Student: The target is a HIT family hydrolase from Bacillaceae: MFMDDCLGCRLAHKSEPVFIIYENNLISCILDHDPFGEGHVLILPKKHAEELTDLDEESAVAVFRAAQHLSTVIKRLYKPDGITLCQKRGIFNDLNHFHLHVIPRRQRQPFAAFFAEDAVLGNEETKRRLPLTQRELASALMLIQKES

The starting binder is a nanobody: QVQLQESGGGLVQAGGSLRLSCAASGRTFSIYIMGWYRQAPGKEREFVATIFSTGATFYADSVKGRFTISRDNAKNTVYLQMNSLKPEDTAVYYCAARALPGDAPNDANPDPTYWGQGTQVTVSS

The predicted pose of the binder on its target:
Amino acid sequence: MFMDDCLGCRLAHKSEPVFIIYENNLISCILDHDPFGEGHVLILPKKHAEELTDLDEESAVAVFRAAQHLSTVIKRLYKPDGITLCQKRGIFNDLNHFHLHVIPRRQRQPFAAFFAEDAVLGNEETKRRLPLTQRELASALMLIQKES
Amino acid sequence: QVQLQESGGGLVQAGGSLRLSCAASGRTFSIYIMGWYRQAPGKEREFVATIFSTGATFYADSVKGRFTISRDNAKNTVYLQMNSLKPEDTAVYYCAARALPGDAPNDANPDPTYWGQGTQVTVSS
Repeated sequence: MFMDDCLGCRLAHKSEPVFIIYENNLISCILDHDPFGEGHVLILPKKHAEELTDLDEESAVAVFRAAQHLSTVIKRLYKPDGITLCQKRGIFNDLNHFHLHVIPRRQRQPFAAFFAEDAVLGNEETKRRLPLTQRELASALMLIQKES
Repeated sequence: QVQLQESGGGLVQAGGSLRLSCAASGRTFSIYIMGWYRQAPGKEREFVATIFSTGATFYADSVKGRFTISRDNAKNTVYLQMNSLKPEDTAVYYCAARALPGDAPNDANPDPTYWGQGTQVTVSS
């Protein structure tokens, strides 16, 4: 049960419409379609893995390196009050495919809503901005490499 | 359709300063990233500086601390203040922009879609 039976695999390989901001041979970084805040990103390995313990070392390093770069550009572009990295496991993982959330946080936006059972966040302005957010993050990720 | 027009280039002695301007015209209300690139003779075009509509800025390492990019969103104009100029800064400087969107969501291509004709900057030693 890999490519066609797994939505997460289809997202990671762009077999579904996604707001992709970066990819390489190991991972894809895409925007969350129901974002908690502007710049909410999912990092998916391209190899099928259900949870953290299924990642091989190469994929795990790629995921975390992407999280480092994303945190840098999210801070520069959107100046959140903080960033939360998290991974949902087991029955709480709707994709049955490992993905790391990179979530920009605001002090006055309660985070408990992200974990609510029927968590349709409904941040309609942030959703409407997804095409812009995609371009901003993709550009910024490329540009931080040119700064070093 | 967007047109970009650079101005402010010229000849300057090493250690001197210049300020480049780039005005966007046409349908410009959707431009969200503007920047400067440069190309020296016989070399590939290289990134210099970029500014986002949010005010966030990025600089090539070779110009960091010497060049400052800024923008006036009301005029759709971007500026490049170039201080402490070196002969190595000699190049044609191009204004570039990326506008919102006509792009497929499955494409993360970050490259600019609009380019100016360029303005020559020559730094004499």

Where do they meet?

Tutor: Along the target's helices around Leu77 and from Arg129 to Glu147, and at its stretch from Lys14 to Ile21. Numbering is sequential along each chain, not an antibody scheme. All structures and outcomes here are computed, with no experiment behind them.

Student: The first step is Y32W with F52T. Binder Tyr32 in CDR1 touches target Leu132, while Phe52 in CDR2 lies against target Leu77, Glu136, Ser139, Ala140 and Leu143. Is binding preserved?

Tutor: No, predicted binding is greatly reduced, and no reliable pose emerges. Threonine may be too small for that largely nonpolar patch, though either substitution could be responsible.

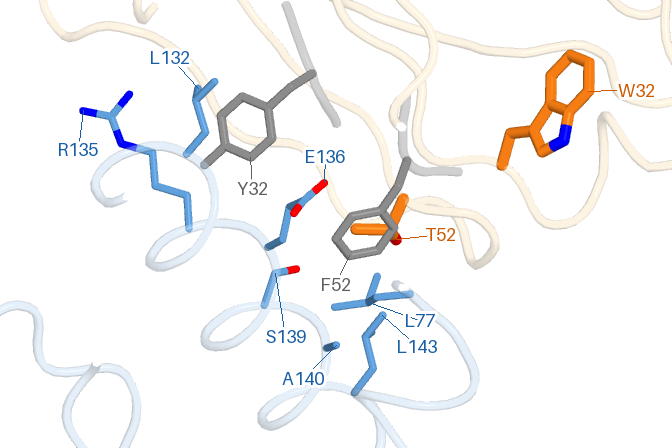
F52T and Y32W near target Leu77, Leu132 and Leu143, with old side chains gray, new ones orange and target residues blue. The close-ups each come from a single predicted structure, whose polar contacts are dashed; a bond that most other predictions lack is treated as absent in the text.

Student: Binder Phe58 in CDR2 covers target Arg76, Ala140, Leu143, Ile144 and Glu147; Pro110 in CDR3 meets target Ala138, Ser139 and Met142. Does F58T with P110Y enhance affinity?

Tutor: No, predicted affinity is sharply diminished, with no trustworthy placement. Losing the ring or crowding the loop could explain it.

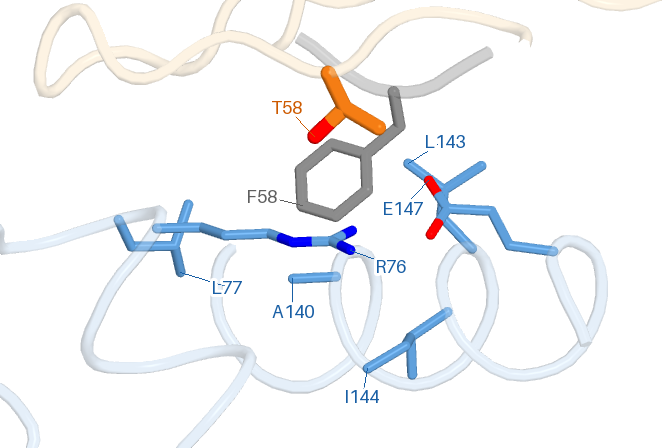
F58T near target Arg76, Leu143 and Ile144.

Student: F52S with D103Q replaces the binder's ring on target Leu77 and Leu143, and its salt bridge from Asp103 to target Arg135. What is the expected effect?

Tutor: Much weaker binding is expected. The pose is uncertain, and the shared loss of Phe52 with the first step makes that ring a suspect.

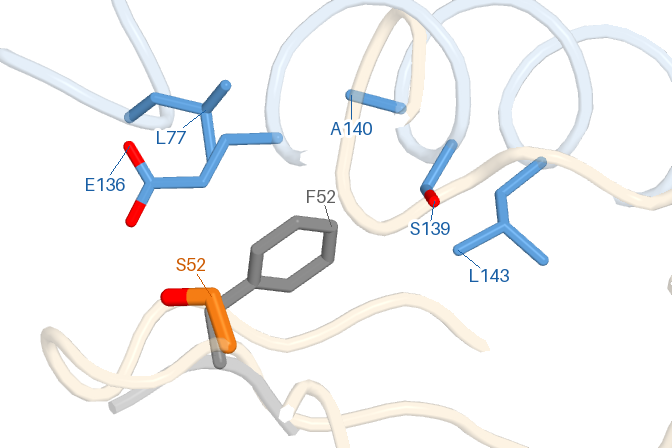
F52S laid onto the earlier pose, near target Leu77 and Leu143.

Student: If we make Y32H and F58D, changing the binder's contacts with target Leu132 and the Ile144 patch, do we lose affinity?

Tutor: No, predicted affinity is kept, but in a different pose. Binder His32 hydrogen-bonds to target Ser139 and touches Leu143, while binder Asp58 pairs with target Arg135. That says little about aspartate suiting the original patch. The start remains the best design so far.

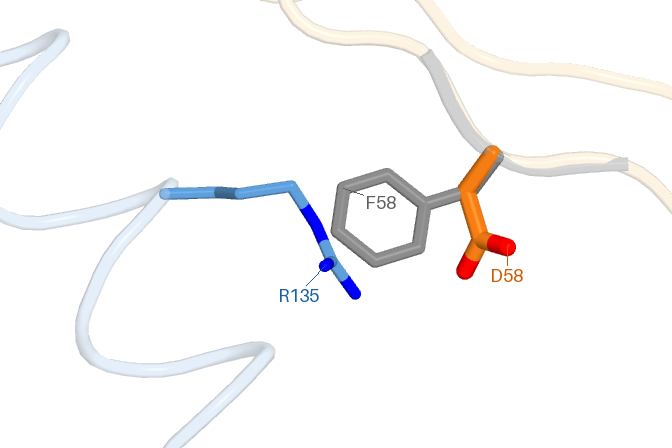
F58D and target Arg135, with the old binder laid onto the new pose.

Student: Could F52Q alone, at the ring between target Leu77 and Leu143, give a tighter hold?

Tutor: No, the modelled hold is far looser, without a dependable pose. This isolates binder Phe52, whose flat, nonpolar surface a flexible amide apparently cannot replace.

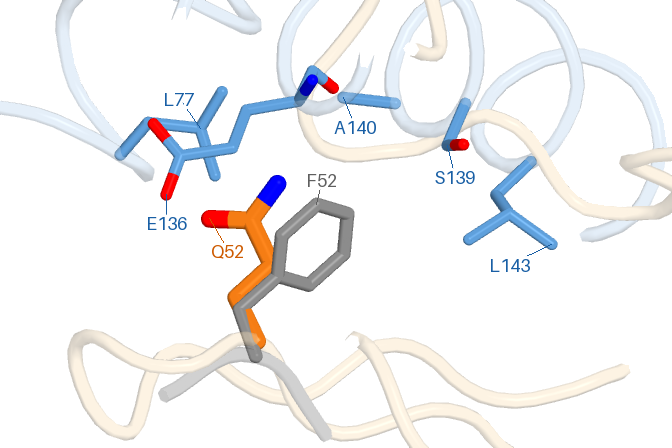
F52Q laid onto the earlier pose, near target Leu77, Ala140 and Leu143.

Student: Binder Thr54 grazes target Leu77 and Glu136, and the backbone of binder Asp107 hydrogen-bonds to target Arg135. Is binding preserved with T54Y and D107W?

Tutor: Yes, essentially preserved in the prediction. Tyr54 hydrogen-bonds to target Glu38 and Arg129 and touches Tyr78; Trp107 keeps the backbone bond and rests on target Gln134 and Arg135. Contacts lost elsewhere may offset these, and neither substitution is kept.

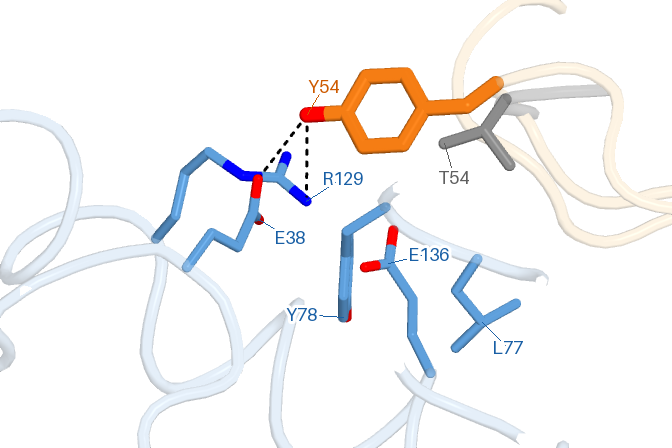
T54Y near target Glu38, Tyr78 and Arg129.

Student: Binder Ile33 in CDR1 only brushes target Arg135 and Ser139. Does I33M enhance affinity?

Tutor: Yes, predicted affinity is greatly enhanced, making this the best design so far. Met33 itself only skims target Ser139 and Leu143. However, binder Asp111 now forms a salt bridge with target Arg135, and binder Arg98 no longer sits near that like charge, so the benefit may be indirect.

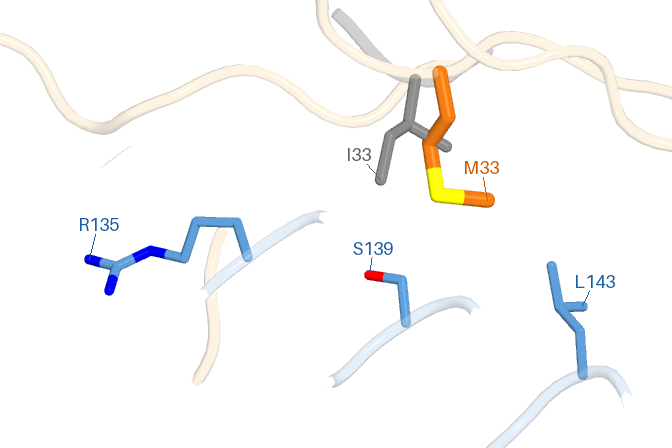
I33M near target Arg135, Ser139 and Leu143.

Student: With Met33 in place, what should F58S do to binding, replacing the ring that spans target Arg76 and Ile144?

Tutor: It is expected to diminish binding severely. Ser58 hardly reaches target Arg76 and Leu143, and binder Phe47 and Phe52 both lose target Leu143. The ring probably supports a whole aromatic cluster.

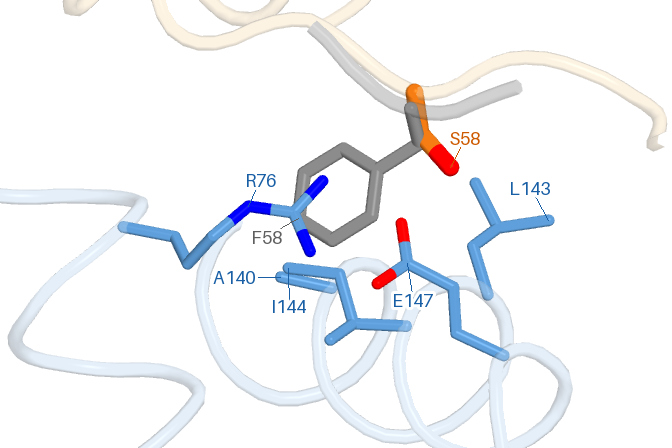
F58S near target Arg76, Leu143 and Ile144.

Student: Binder Thr57 lightly touches target Arg76, and binder Asp111 pairs with target Arg135. Do we lose affinity with T57A and D111N?

Tutor: Yes, predicted affinity falls. The Ala57 backbone hydrogen-bonds to Arg76, but Asn111 has no lasting contact. The missing charge is a plausible cause, though not isolated.

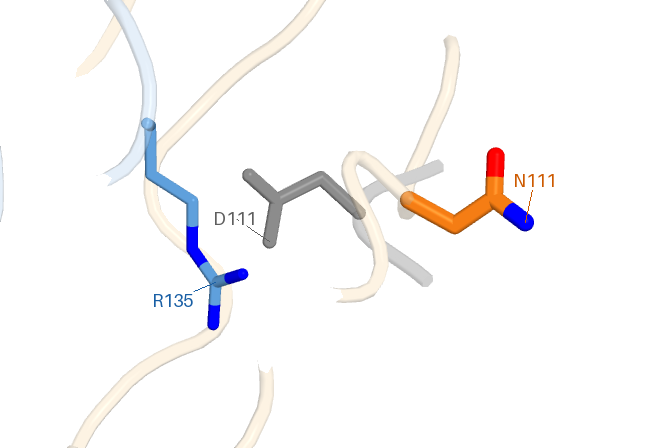
D111N beside target Arg135.

Student: Binder Tyr32 now rests on target Leu132 and Arg135, and binder Pro101 just grazes that arginine. Could Y32Q with P101M tighten the hold?

Tutor: No, the computed hold is much looser. Gln32 hydrogen-bonds to Arg135 and the Leu132 backbone, while Met101 adds little. Binder Asp111 loses its salt bridge and binder Arg98 is near Arg135 again, which may outweigh the new bonds.

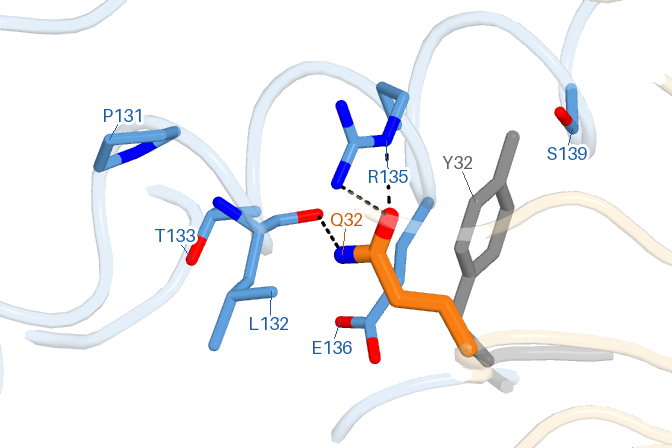
Y32Q near target Leu132 and Arg135.

Student: Binder Ser53 in CDR2 hydrogen-bonds to target Glu136, while Thr113 in CDR3 has no stable contact. Is binding preserved with S53R and T113I?

Tutor: Yes, predicted binding is about the same, and neither is carried forward. Arg53 forms salt bridges with target Glu38 and Glu136 and touches Leu132, but repulsion from target Arg129 may cancel the benefit. Ile113 stays unengaged.

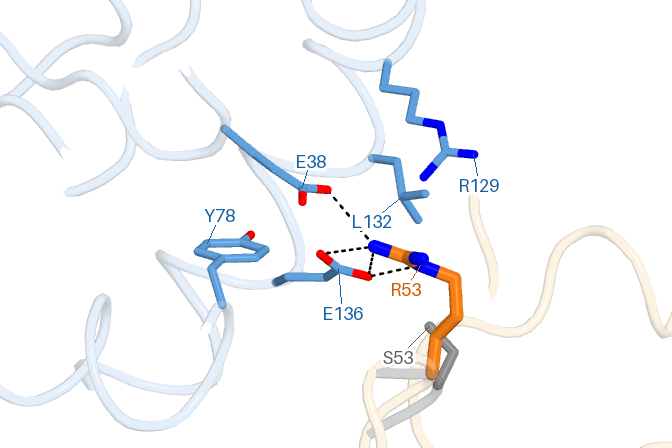
S53R near target Glu38, Arg129 and Glu136.

Student: Does Y32L alone, replacing the ring on target Leu132 and Arg135, enhance affinity?

Tutor: No, modelled affinity is diminished. Leu32 makes no consistent contact, and binder Asp111 again loses Arg135. The tyrosine may help position that arginine.

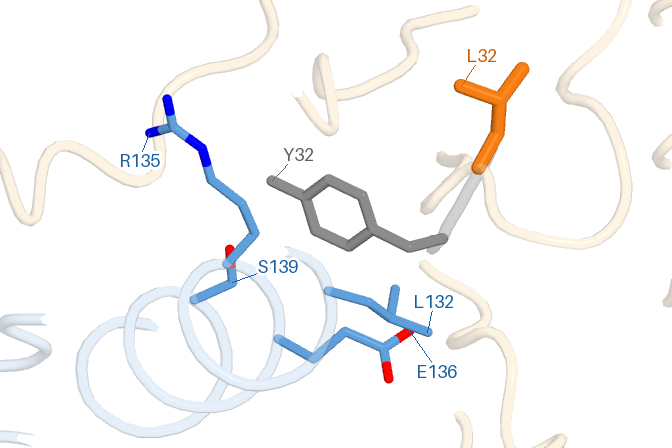
Y32L near target Leu132 and Arg135.

Student: What is expected from S53R with P101D, changing the serine bonded to target Glu136 and the proline grazing target Arg135?

Tutor: Enhanced binding is expected, and this becomes the best design so far. Arg53 again bridges target Glu38 and Glu136, while Asp101 takes over the Arg135 salt bridge from binder Asp111. Since S53R gave no gain with T113I, Asp101 probably makes the difference, alone or together with Arg53.

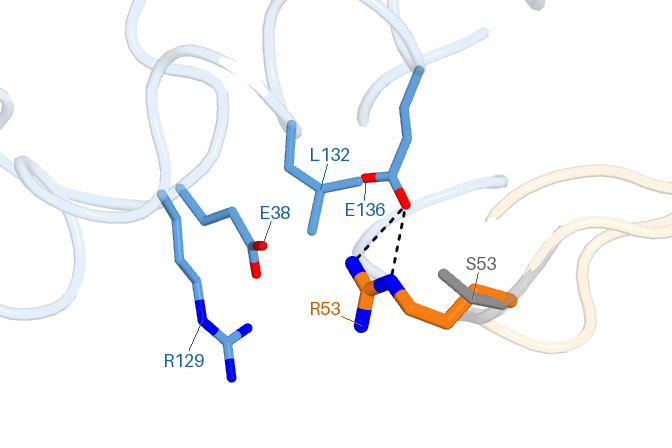
S53R near target Glu38, Leu132 and Glu136.

Student: Binder Phe29 in CDR1 has no lasting contact; binder Thr54 now touches target Leu77 and Tyr78 and hydrogen-bonds to the Leu77 backbone. Do F29D and T54I cost affinity?

Tutor: No, we gain predicted affinity, and both are kept. Ile54 gives up the hydrogen bond but lies against the same two residues, which plausibly suit a nonpolar side chain. CDR3 also gains backbone bonds to target Lys14 and Arg135, though binder Arg53 loses target Glu38. Asp29 has no steady partner but could contribute indirectly.

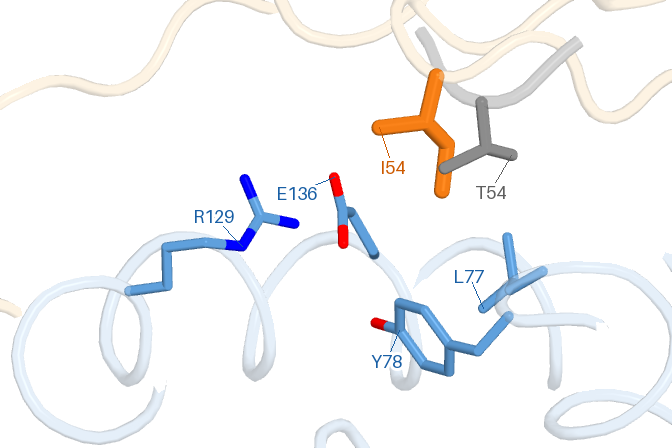
T54I near target Leu77 and Tyr78.

Student: Could Y32L with I54D give a tighter hold? They replace the ring on target Leu132 and Arg135 and the isoleucine on target Leu77 and Tyr78.

Tutor: No, a far looser hold is predicted, in a different pose. Leu32 lands on target Ser139 and Ala140, and Asp54 pairs with target Arg135. Y32L was already unfavorable alone, and a charge beside Leu77 may compound that.

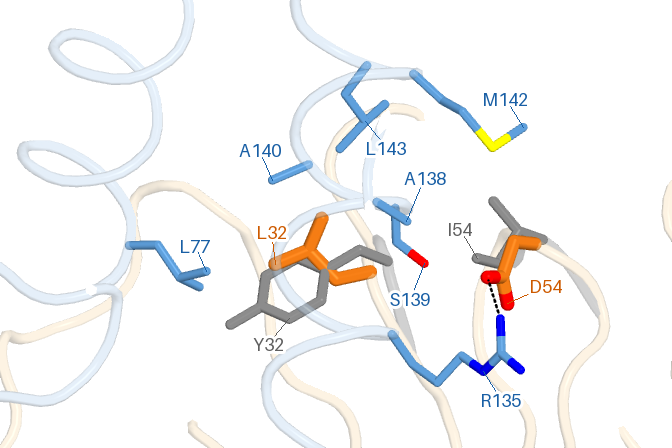
Y32L and I54D near target Arg135, Ser139 and Ala140, with the old binder laid onto the new pose.

Student: Binder Pro110 now only skims target Arg135, with which binder Asp111 again forms a salt bridge. Is binding preserved with P110S and D111S?

Tutor: Yes, essentially preserved in the model, though neither is adopted. Both serines hydrogen-bond to Arg135, perhaps compensating for the salt bridge.

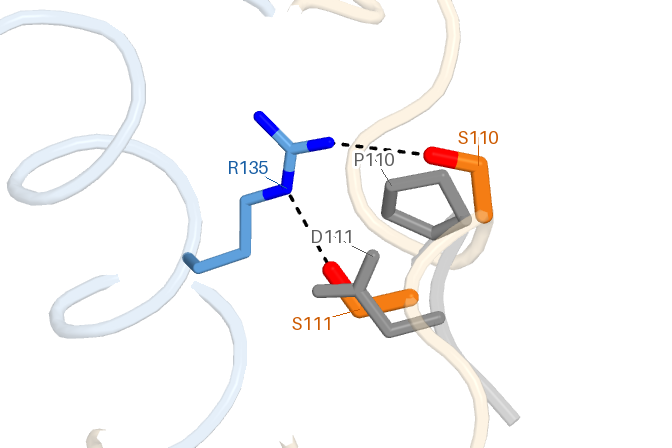
D111S and P110S beside target Arg135.

Student: Binder Thr50 in CDR2 sits against target Leu143. Does T50I enhance affinity?

Tutor: No, predicted affinity drops steeply. Ile50 still touches Leu143, but binder Phe58 loses target Glu147, and binder Gly102 and Asn106 lose backbone bonds. Extra bulk may shift the fit, though the local contact doesn't explain so large a drop.

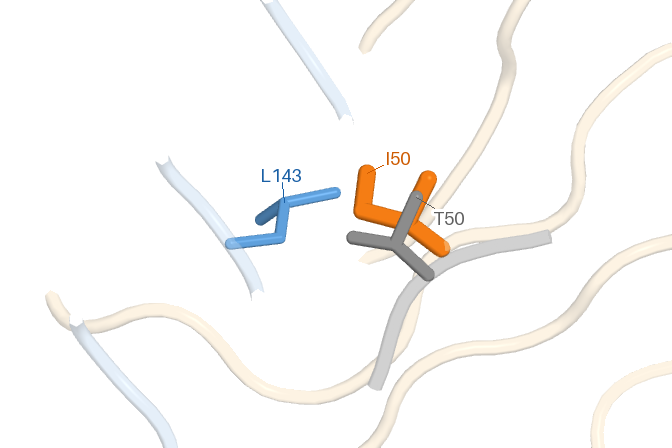
T50I beside target Leu143.

Student: In CDR3, the Ala104 backbone hydrogen-bonds to target Gln134, and Asn106 hydrogen-bonds to target Lys14 and Val18. What is the expected effect of A104Q with N106D?

Tutor: They are expected to diminish binding. Those bonds vanish, leaving both new residues only glancing contacts. Aspartate's side chain cannot donate hydrogen bonds to backbone carbonyls as asparagine's can, which may matter, but Gln104 could also disturb the loop.

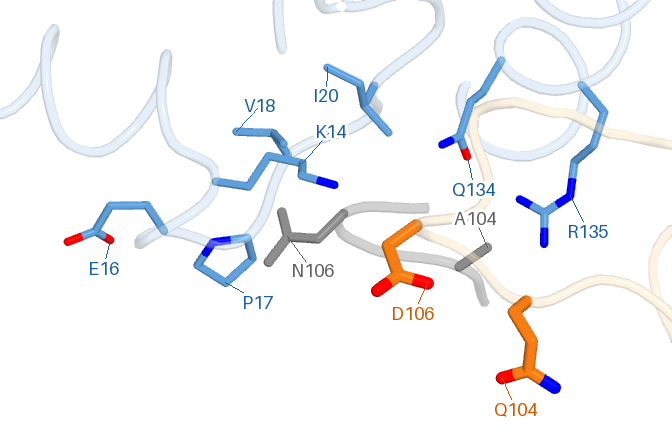
N106D and A104Q near target Lys14, Val18 and Gln134.

Student: Which design is best overall?

Tutor: The one carrying F29D, I33M, S53R, T54I and P101D, predicted to bind far better than the start: QVQLQESGGGLVQAGGSLRLSCAASGRTDSIYMMGWYRQAPGKEREFVATIFRIGATFYADSVKGRFTISRDNAKNTVYLQMNSLKPEDTAVYYCAARALDGDAPNDANPDPTYWGQGTQVTVSS

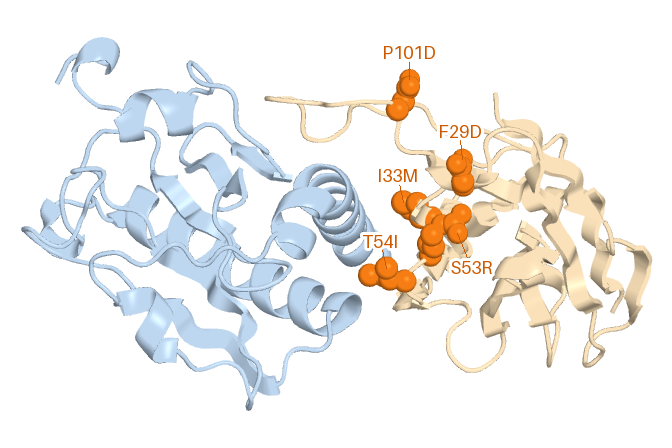
The final complex, target pale blue and binder pale orange, with side chains that differ from the start as orange spheres.

Student: So what does this target want from a binder?

Tutor: The predictions favor aromatic rings at binder positions 52 and 58, which join framework Phe47 around target Leu143. They favor threonine over isoleucine at 50, methionine at 33 and tyrosine at 32. Nonpolar Ile54 against target Leu77 and Tyr78 also looks useful, though it arrived with Asp29.

In CDR3, they favor acidic or hydrogen-bonding partners for target Arg135, as at binder positions 101 and 111, and keeping Ala104 and Asn106 bonded to target Gln134, Lys14 and Val18.

They argue against small or polar replacements for the binder's Phe52 and Phe58, leucine at 32, and probably a negative charge at 54. New contacts alone are a poor guide, since several variants gain them without any rise in predicted affinity.